Shaping a nanobody against a PadR family regulator

The target was a PadR family transcriptional regulator from Alteromonadaceae, or possibly one domain of it. Its binding site was a largely helical surface where hydrophobic side chains lay among charged ones.

Target sequence: MISKELNAAISNMLVLAVLRKGPSYGYDIQRRIKMQSDGILDWTEGMLYPVLHRLEKNGFVEARWGEAETGRKRKYYHLLPAGEQHLGEAIDAWYTVSDVLINLTEGE

Starting nanobody: QVQLVESGGGLVQAEGSLRLSCLVSGDTSNVLFIGWYRQAPGKQREFVARIITLDYASYADSVRGRFTISKDNSKKTLYLQMGSLQPEDTAVYYCRLRSSRSYWGQGTQVTVSS

All structures and outcomes here were computed from models of the interface, not measured. Numbering runs sequentially along each chain and follows no antibody scheme.

At the start, the binder's CDR1 laid L32 against target Y95 and F33 against target D99. In CDR2, I52, L54 and Y56 covered a target patch including R20, L87, I91 and D92, while R50 and S58 made polar bonds to D92. In CDR3, R96 and R98 formed salt bridges with target D99. Each mutant was made from, and compared with, the best design so far, called the working design.

With F33W and L54N, the binder was predicted to grip the target far worse. F33 had rested on target D99, and L54 on target R20, L87 and I91. The mutant could not be placed reliably, so either the larger ring or the lost hydrophobic side chain might have been responsible.

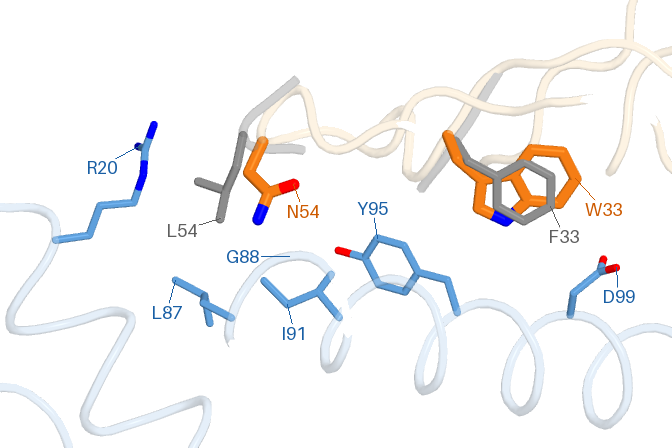
F33W and L54N overlaid on the earlier pose, with old side chains gray, new ones orange, and target residues including R20, I91 and D99 blue. These views use one predicted model apiece and draw its polar contacts as dashes; a bond that most other predictions lack is treated as absent in the text.

Modelling R98H gave severely impaired binding and no dependable pose. The arginine had paired with target D99, leaned on I102 and hydrogen-bonded to N103. Histidine, shorter and mostly uncharged, probably could not do the same.

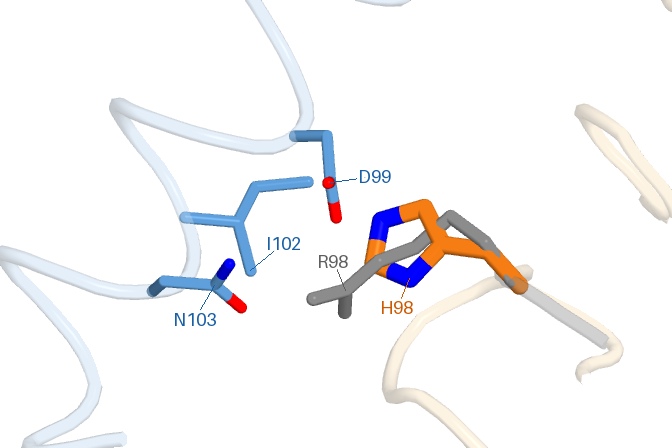
R98H overlaid on the earlier pose, beside target D99, I102 and N103.

The mutant carrying L54D and Y56T was expected to bind far more weakly. Its position was uncertain, but L54 had touched target L87 and I91, and Y56 had covered target G88, E89 and D92. Adding a carboxylate and removing a ring plausibly suited this hydrophobic, partly acidic patch poorly.

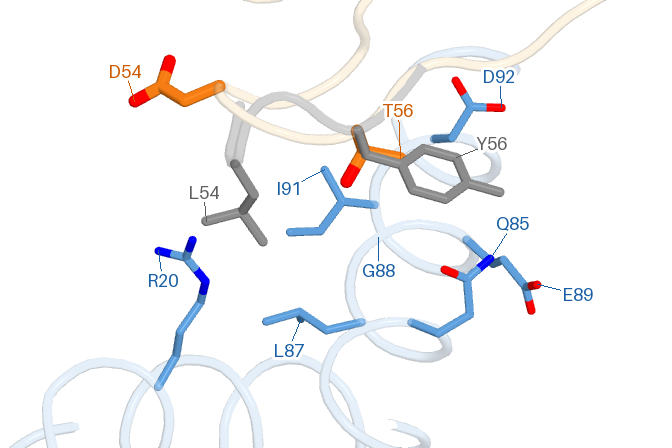
L54D and Y56T on the earlier pose, near target R20, L87, I91 and D92.

I52Y produced looser predicted binding. The isoleucine had nestled against target I91, D92 and Y95. No clear pose emerged for tyrosine, whose rigid ring may have been too bulky there.

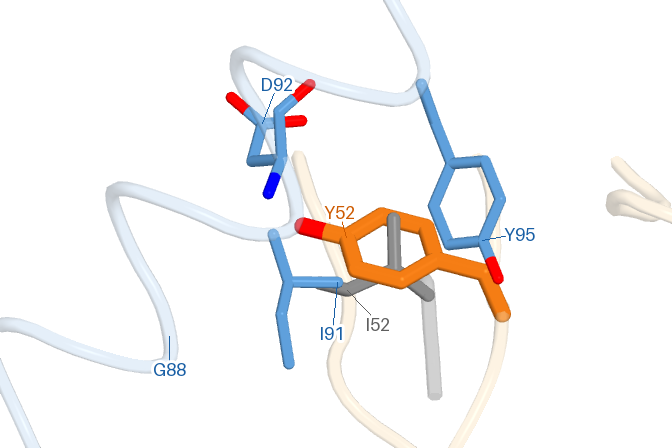
I52Y beside target I91, D92 and Y95.

With L32H and T53L, the modelled grip was worse. Binder L32 had lain against target Y95, which T53 in CDR2 only grazed. The more polar histidine may have been a poorer partner for that ring, but without a trustworthy pose the cause stayed open.

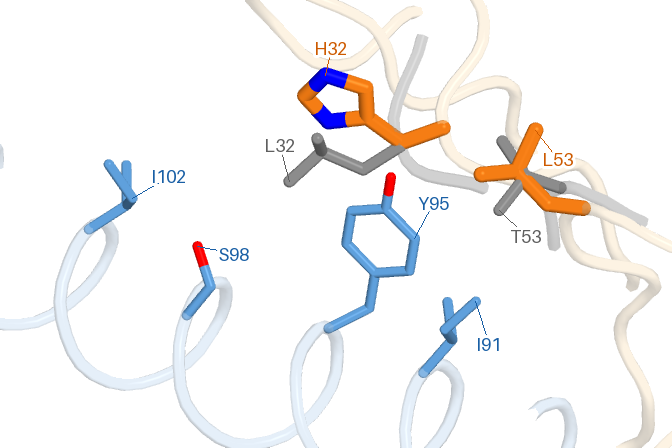
L32H and T53L near target I91, Y95 and I102.

The computed result for I52M was improved binding, and this mutant became the working design. Methionine touched the same target residues, I91, D92 and Y95, but its neighbours shifted. Binder T53 gained target I91, L54 lost L87, and Y56 moved from E89 and D92 to E84 and L87. An unbranched, flexible side chain may have let CDR2 settle more comfortably.

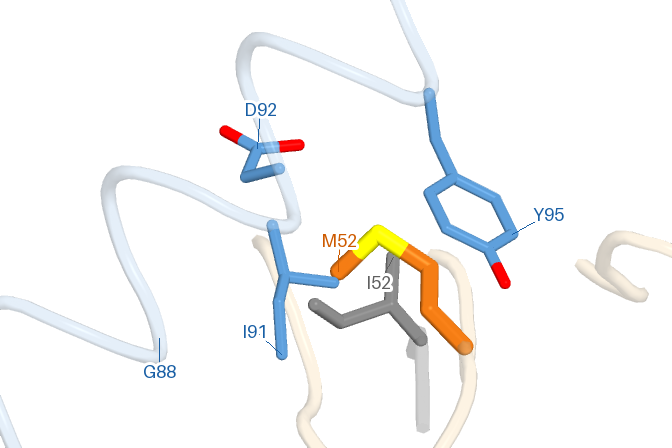
I52M among target G88, I91, D92 and Y95.

The T53I and Y56F mutant was expected to bind about as tightly as the working design, and was not kept. Binder position 53 still touched target I91 and Y95. F56 gave up the tyrosine's hydrogen bonds to target R20 and E84 but preserved the ring's contacts, suggesting that the hydroxyl was dispensable.

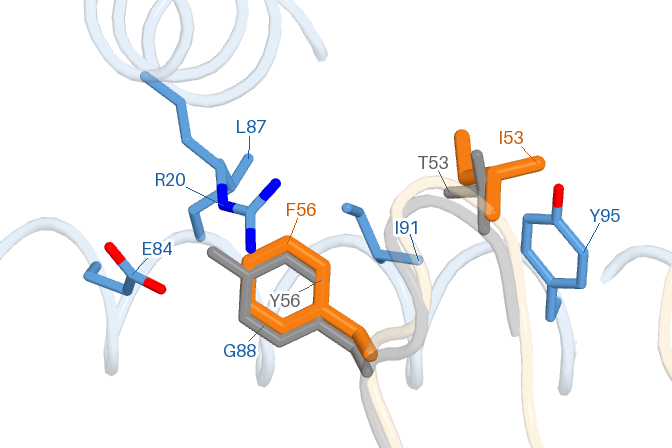
T53I and Y56F with target R20, E84, I91 and Y95.

R50I with L54Y produced far looser predicted binding and no settled pose. R50 had made a salt bridge to target D92 and hydrogen bonds to its backbone and to T96, none of which an isoleucine side chain can supply. The larger residue at 54, where leucine had touched target R20, may also have contributed.

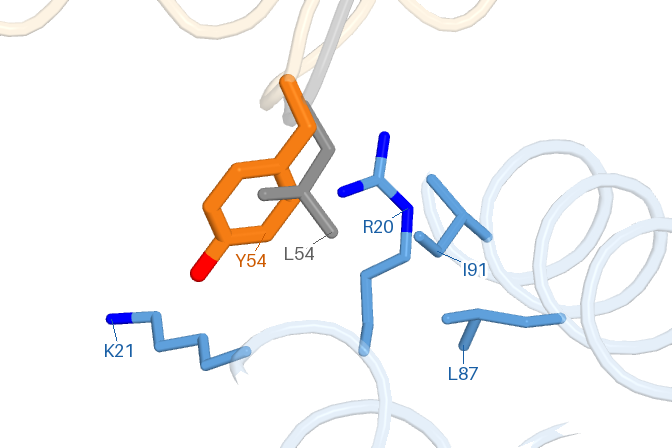
L54Y overlaid on the earlier pose, near target R20, L87 and I91.

With S100I and S102I in CDR3, the computed grip was far worse. S100 had only brushed target I102 and E106, while S102 had a backbone hydrogen bond to target E108. These light contacts did not explain so large a loss, and the mutant's placement was unresolved.

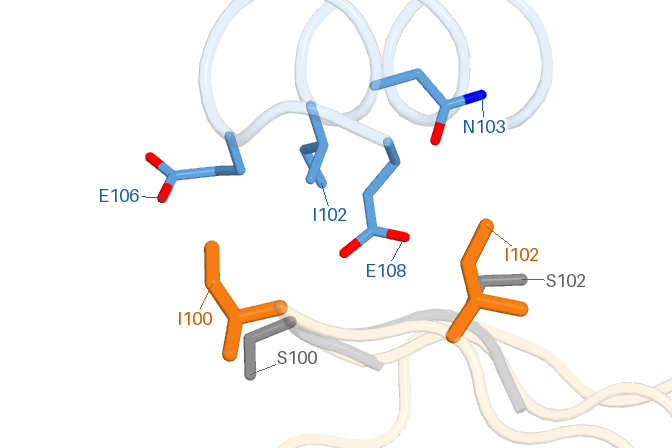
S100I and S102I near target I102, N103, E106 and E108.

Modelling L32F left binding essentially unaltered, so the working design stood. The phenylalanine kept the leucine's contact with target Y95 and also reached target I102. An added contact, then, did not guarantee a gain.

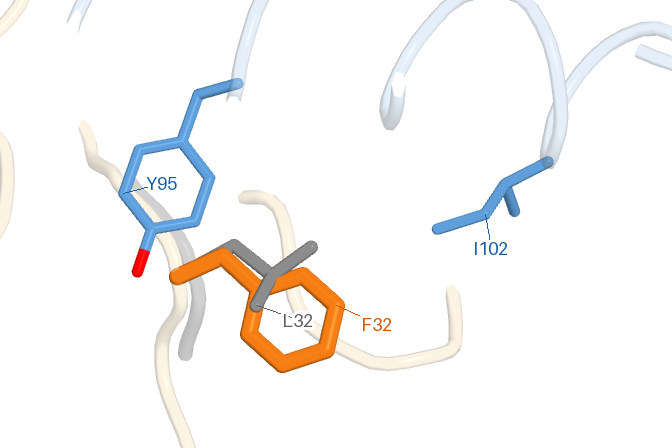
L32F beside target Y95 and I102.

The T53P and Y56F mutant was expected to bind more tightly, and both swaps were carried forward. P53 kept target Y95 but left I91, while F56 lost the hydroxyl's bonds and still covered target E84, L87, G88 and I91. Binder L54 gained a backbone hydrogen bond to target R20, and R98 lost a salt bridge to target E108. Since Y56F had brought no gain alongside T53I, proline seemed to make the difference, perhaps by constraining the loop.

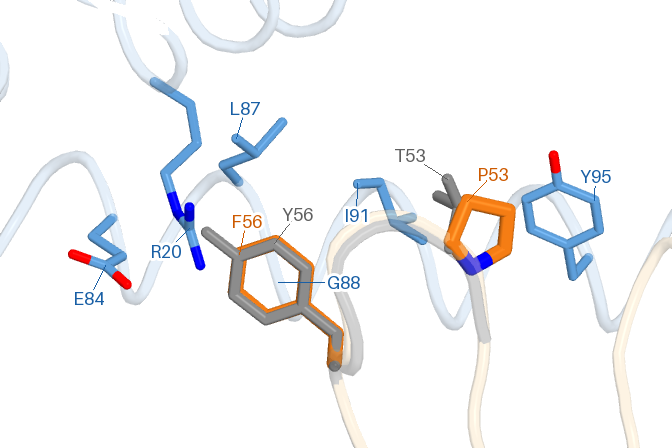
T53P and Y56F with target R20, E84, I91 and Y95.

F56Y with R96E produced far looser modelled binding, with no credible pose. Tyrosine had been tolerated at 56 before, over target L87 and I91, so suspicion fell on R96E. It replaced a salt-bridge partner of target D99 with a like charge.

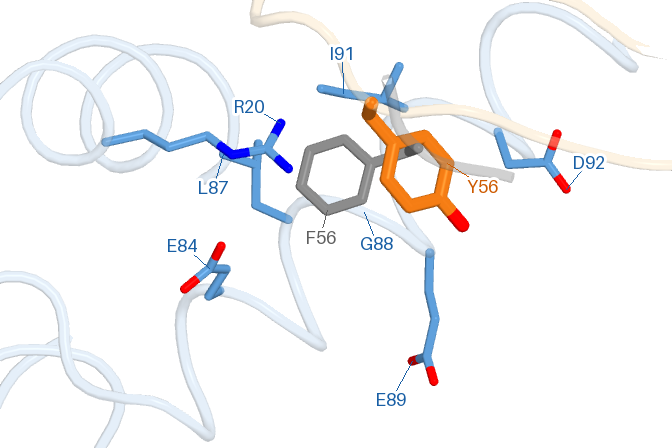
F56Y near target R20, E84, L87 and I91.

With L32F and M52L, the binder was predicted to grip better, and this became the working design. F32 again added target I102 to Y95, L52 kept the methionine's contacts with target I91, D92 and Y95, and binder R98 regained its bridge to target E108. L32F had been neutral in an earlier background, so the gain may have come from the leucine's fit or from the pair together.

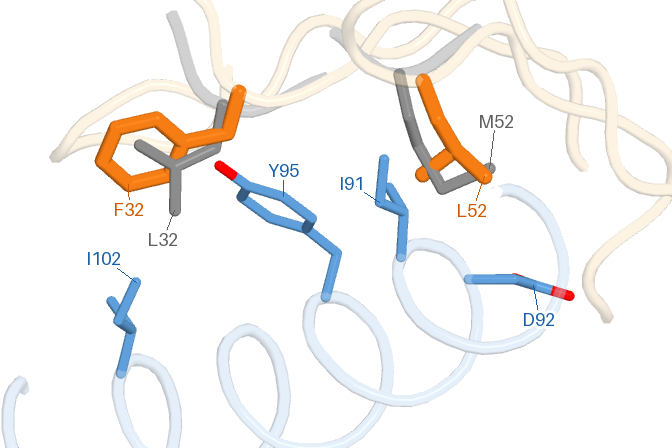
L32F and M52L against target I91, D92, Y95 and I102.

The prediction for F33N and R50Y was greatly impaired binding. F33 had lain on target Y95 and D99, and R50 had held target D92 and T96. The mutant found no convincing pose, and the lost ring at 33 and lost charge at 50 were both plausible causes.

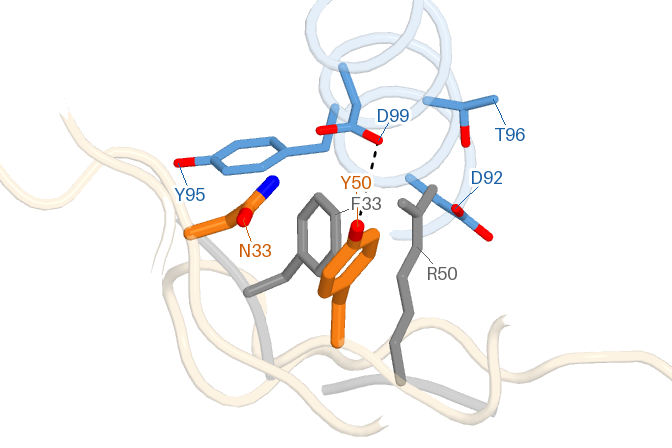
F33N and R50Y near target D92, Y95, T96 and D99.

The R50N and L52G mutant was expected to bind far more weakly, and its placement was unreliable. Asparagine could not replace the salt bridge to target D92, and glycine had no side chain to lay against target I91 and Y95. Either loss might have unseated CDR2.

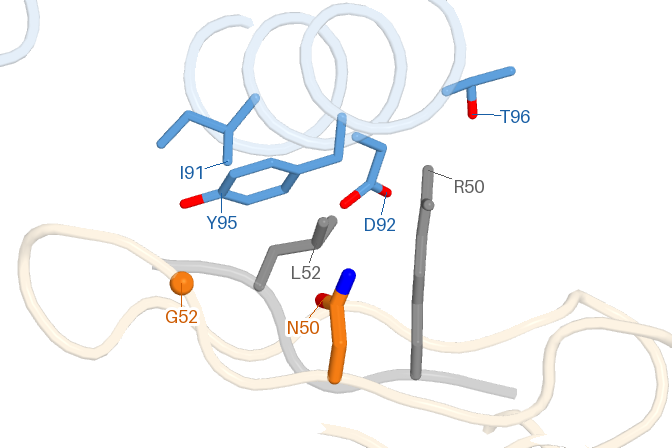
R50N and L52G near target I91, D92, Y95 and T96.

R98Y with S102A produced much looser computed binding. Y98 still touched target I102 but lost the salt bridges to D99 and E108 and the hydrogen bond to N103, while binder position 102 stayed peripheral. Binder Y37 and R50 picked up target D99, though R50 lost its bond to the D92 backbone. As with R98H, the missing arginine was the likely cause.

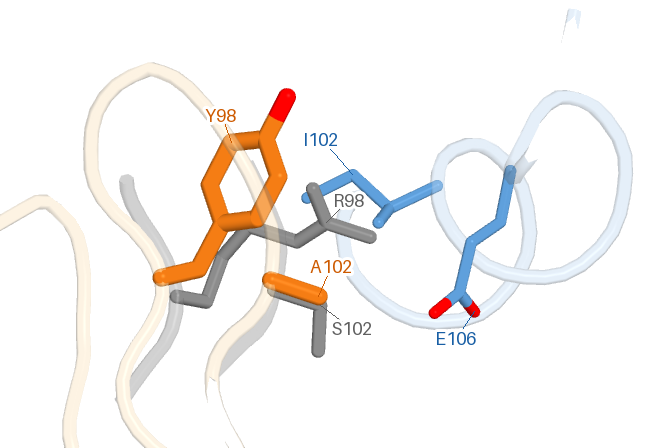
R98Y and S102A near target I102 and E106, with the old binder laid onto the new pose.

With F33V and F56Y, the modelled grip was far worse. V33 kept target Y95 but no longer reached D99. Binder F32 also lost target I102, and R98 lost N103 and E108. Y56 made hydrogen bonds to target R20 and the E84 backbone, so the smaller residue at 33 was the likelier problem, though it was not tested alone.

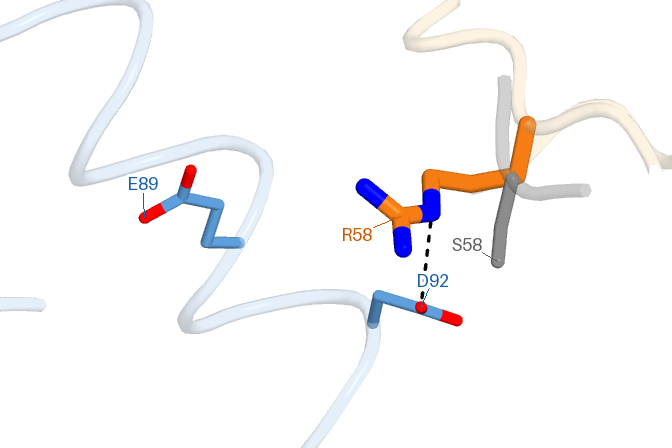
S58R, a swap from a separate mutant, beside target E89 and D92.

Modelling S58R with R96N, a mutant tried just before the F33V and F56Y pair and from the same working design, gave severely impaired binding and no firm pose. S58 had hydrogen-bonded to target D92, and R96 had paired with target D99. Crowding at 58, the lost charge at 96, or both could have been responsible.

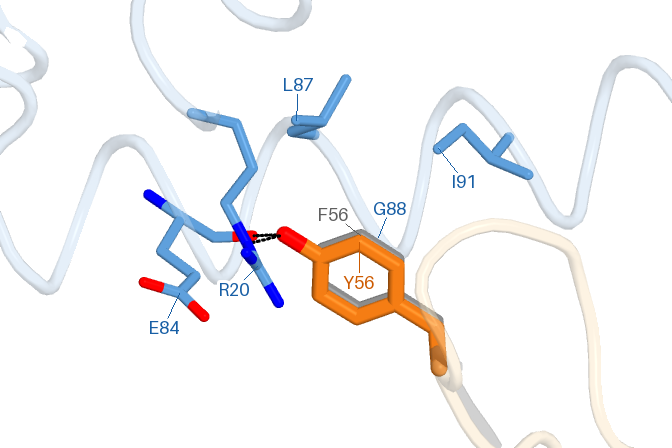
F56Y, from the mutant that also carried F33V, with target R20, E84, L87 and I91.

The F33S and L54V mutant was expected to bind far more weakly and could not be positioned with confidence. Serine removed the ring that had covered target Y95 and D99, while valine shortened the side chain resting on target R20. Every mutant altered at 33 or 54 fared badly, although neither position was ever changed alone.

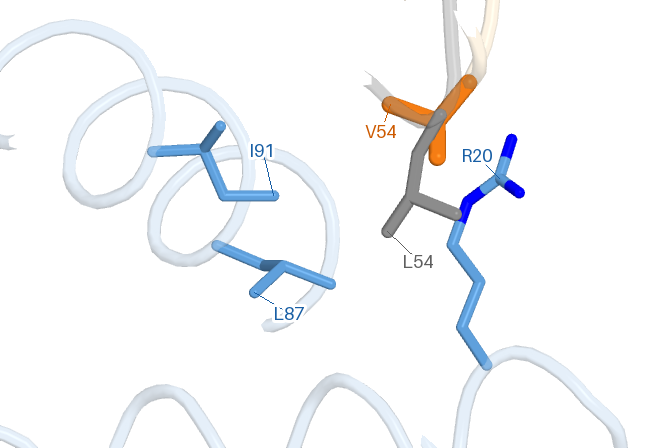
L54V near target R20, L87 and I91.

The best design carried L32F, I52L, T53P and Y56F relative to the start. It was predicted to bind far better than the starting nanobody, with moderate confidence in its modelled interface.

Final sequence: QVQLVESGGGLVQAEGSLRLSCLVSGDTSNVFFIGWYRQAPGKQREFVARILPLDFASYADSVRGRFTISKDNSKKTLYLQMGSLQPEDTAVYYCRLRSSRSYWGQGTQVTVSS

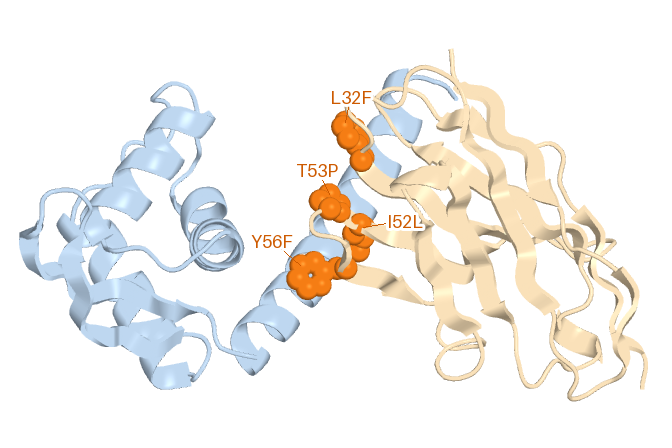
The whole final complex, with the target pale blue, the binder pale orange, and side chains that differ from the start as orange spheres.

The predictions favored a binder that met the target's acidic residues with arginines: R50 at target D92, supported by S58, and R96 and R98 at target D99. The evidence was most direct for R98, the only one of these swapped alone. Around target I91 and Y95, they favored hydrophobic cover, with phenylalanine at binder position 33, leucine or phenylalanine at 32, leucine or methionine at 52, and proline at 53. Toward target R20 and L87, they favored leucine at 54 and an aromatic ring at 56 that needed no hydroxyl. They argued against removing or reversing the positive charges and against tyrosine at 52. On the weaker evidence of paired swaps, they also disfavored replacing F33 or L54, stripping the side chain from 52, and putting bulky hydrophobic residues in place of the serines at 100 and 102.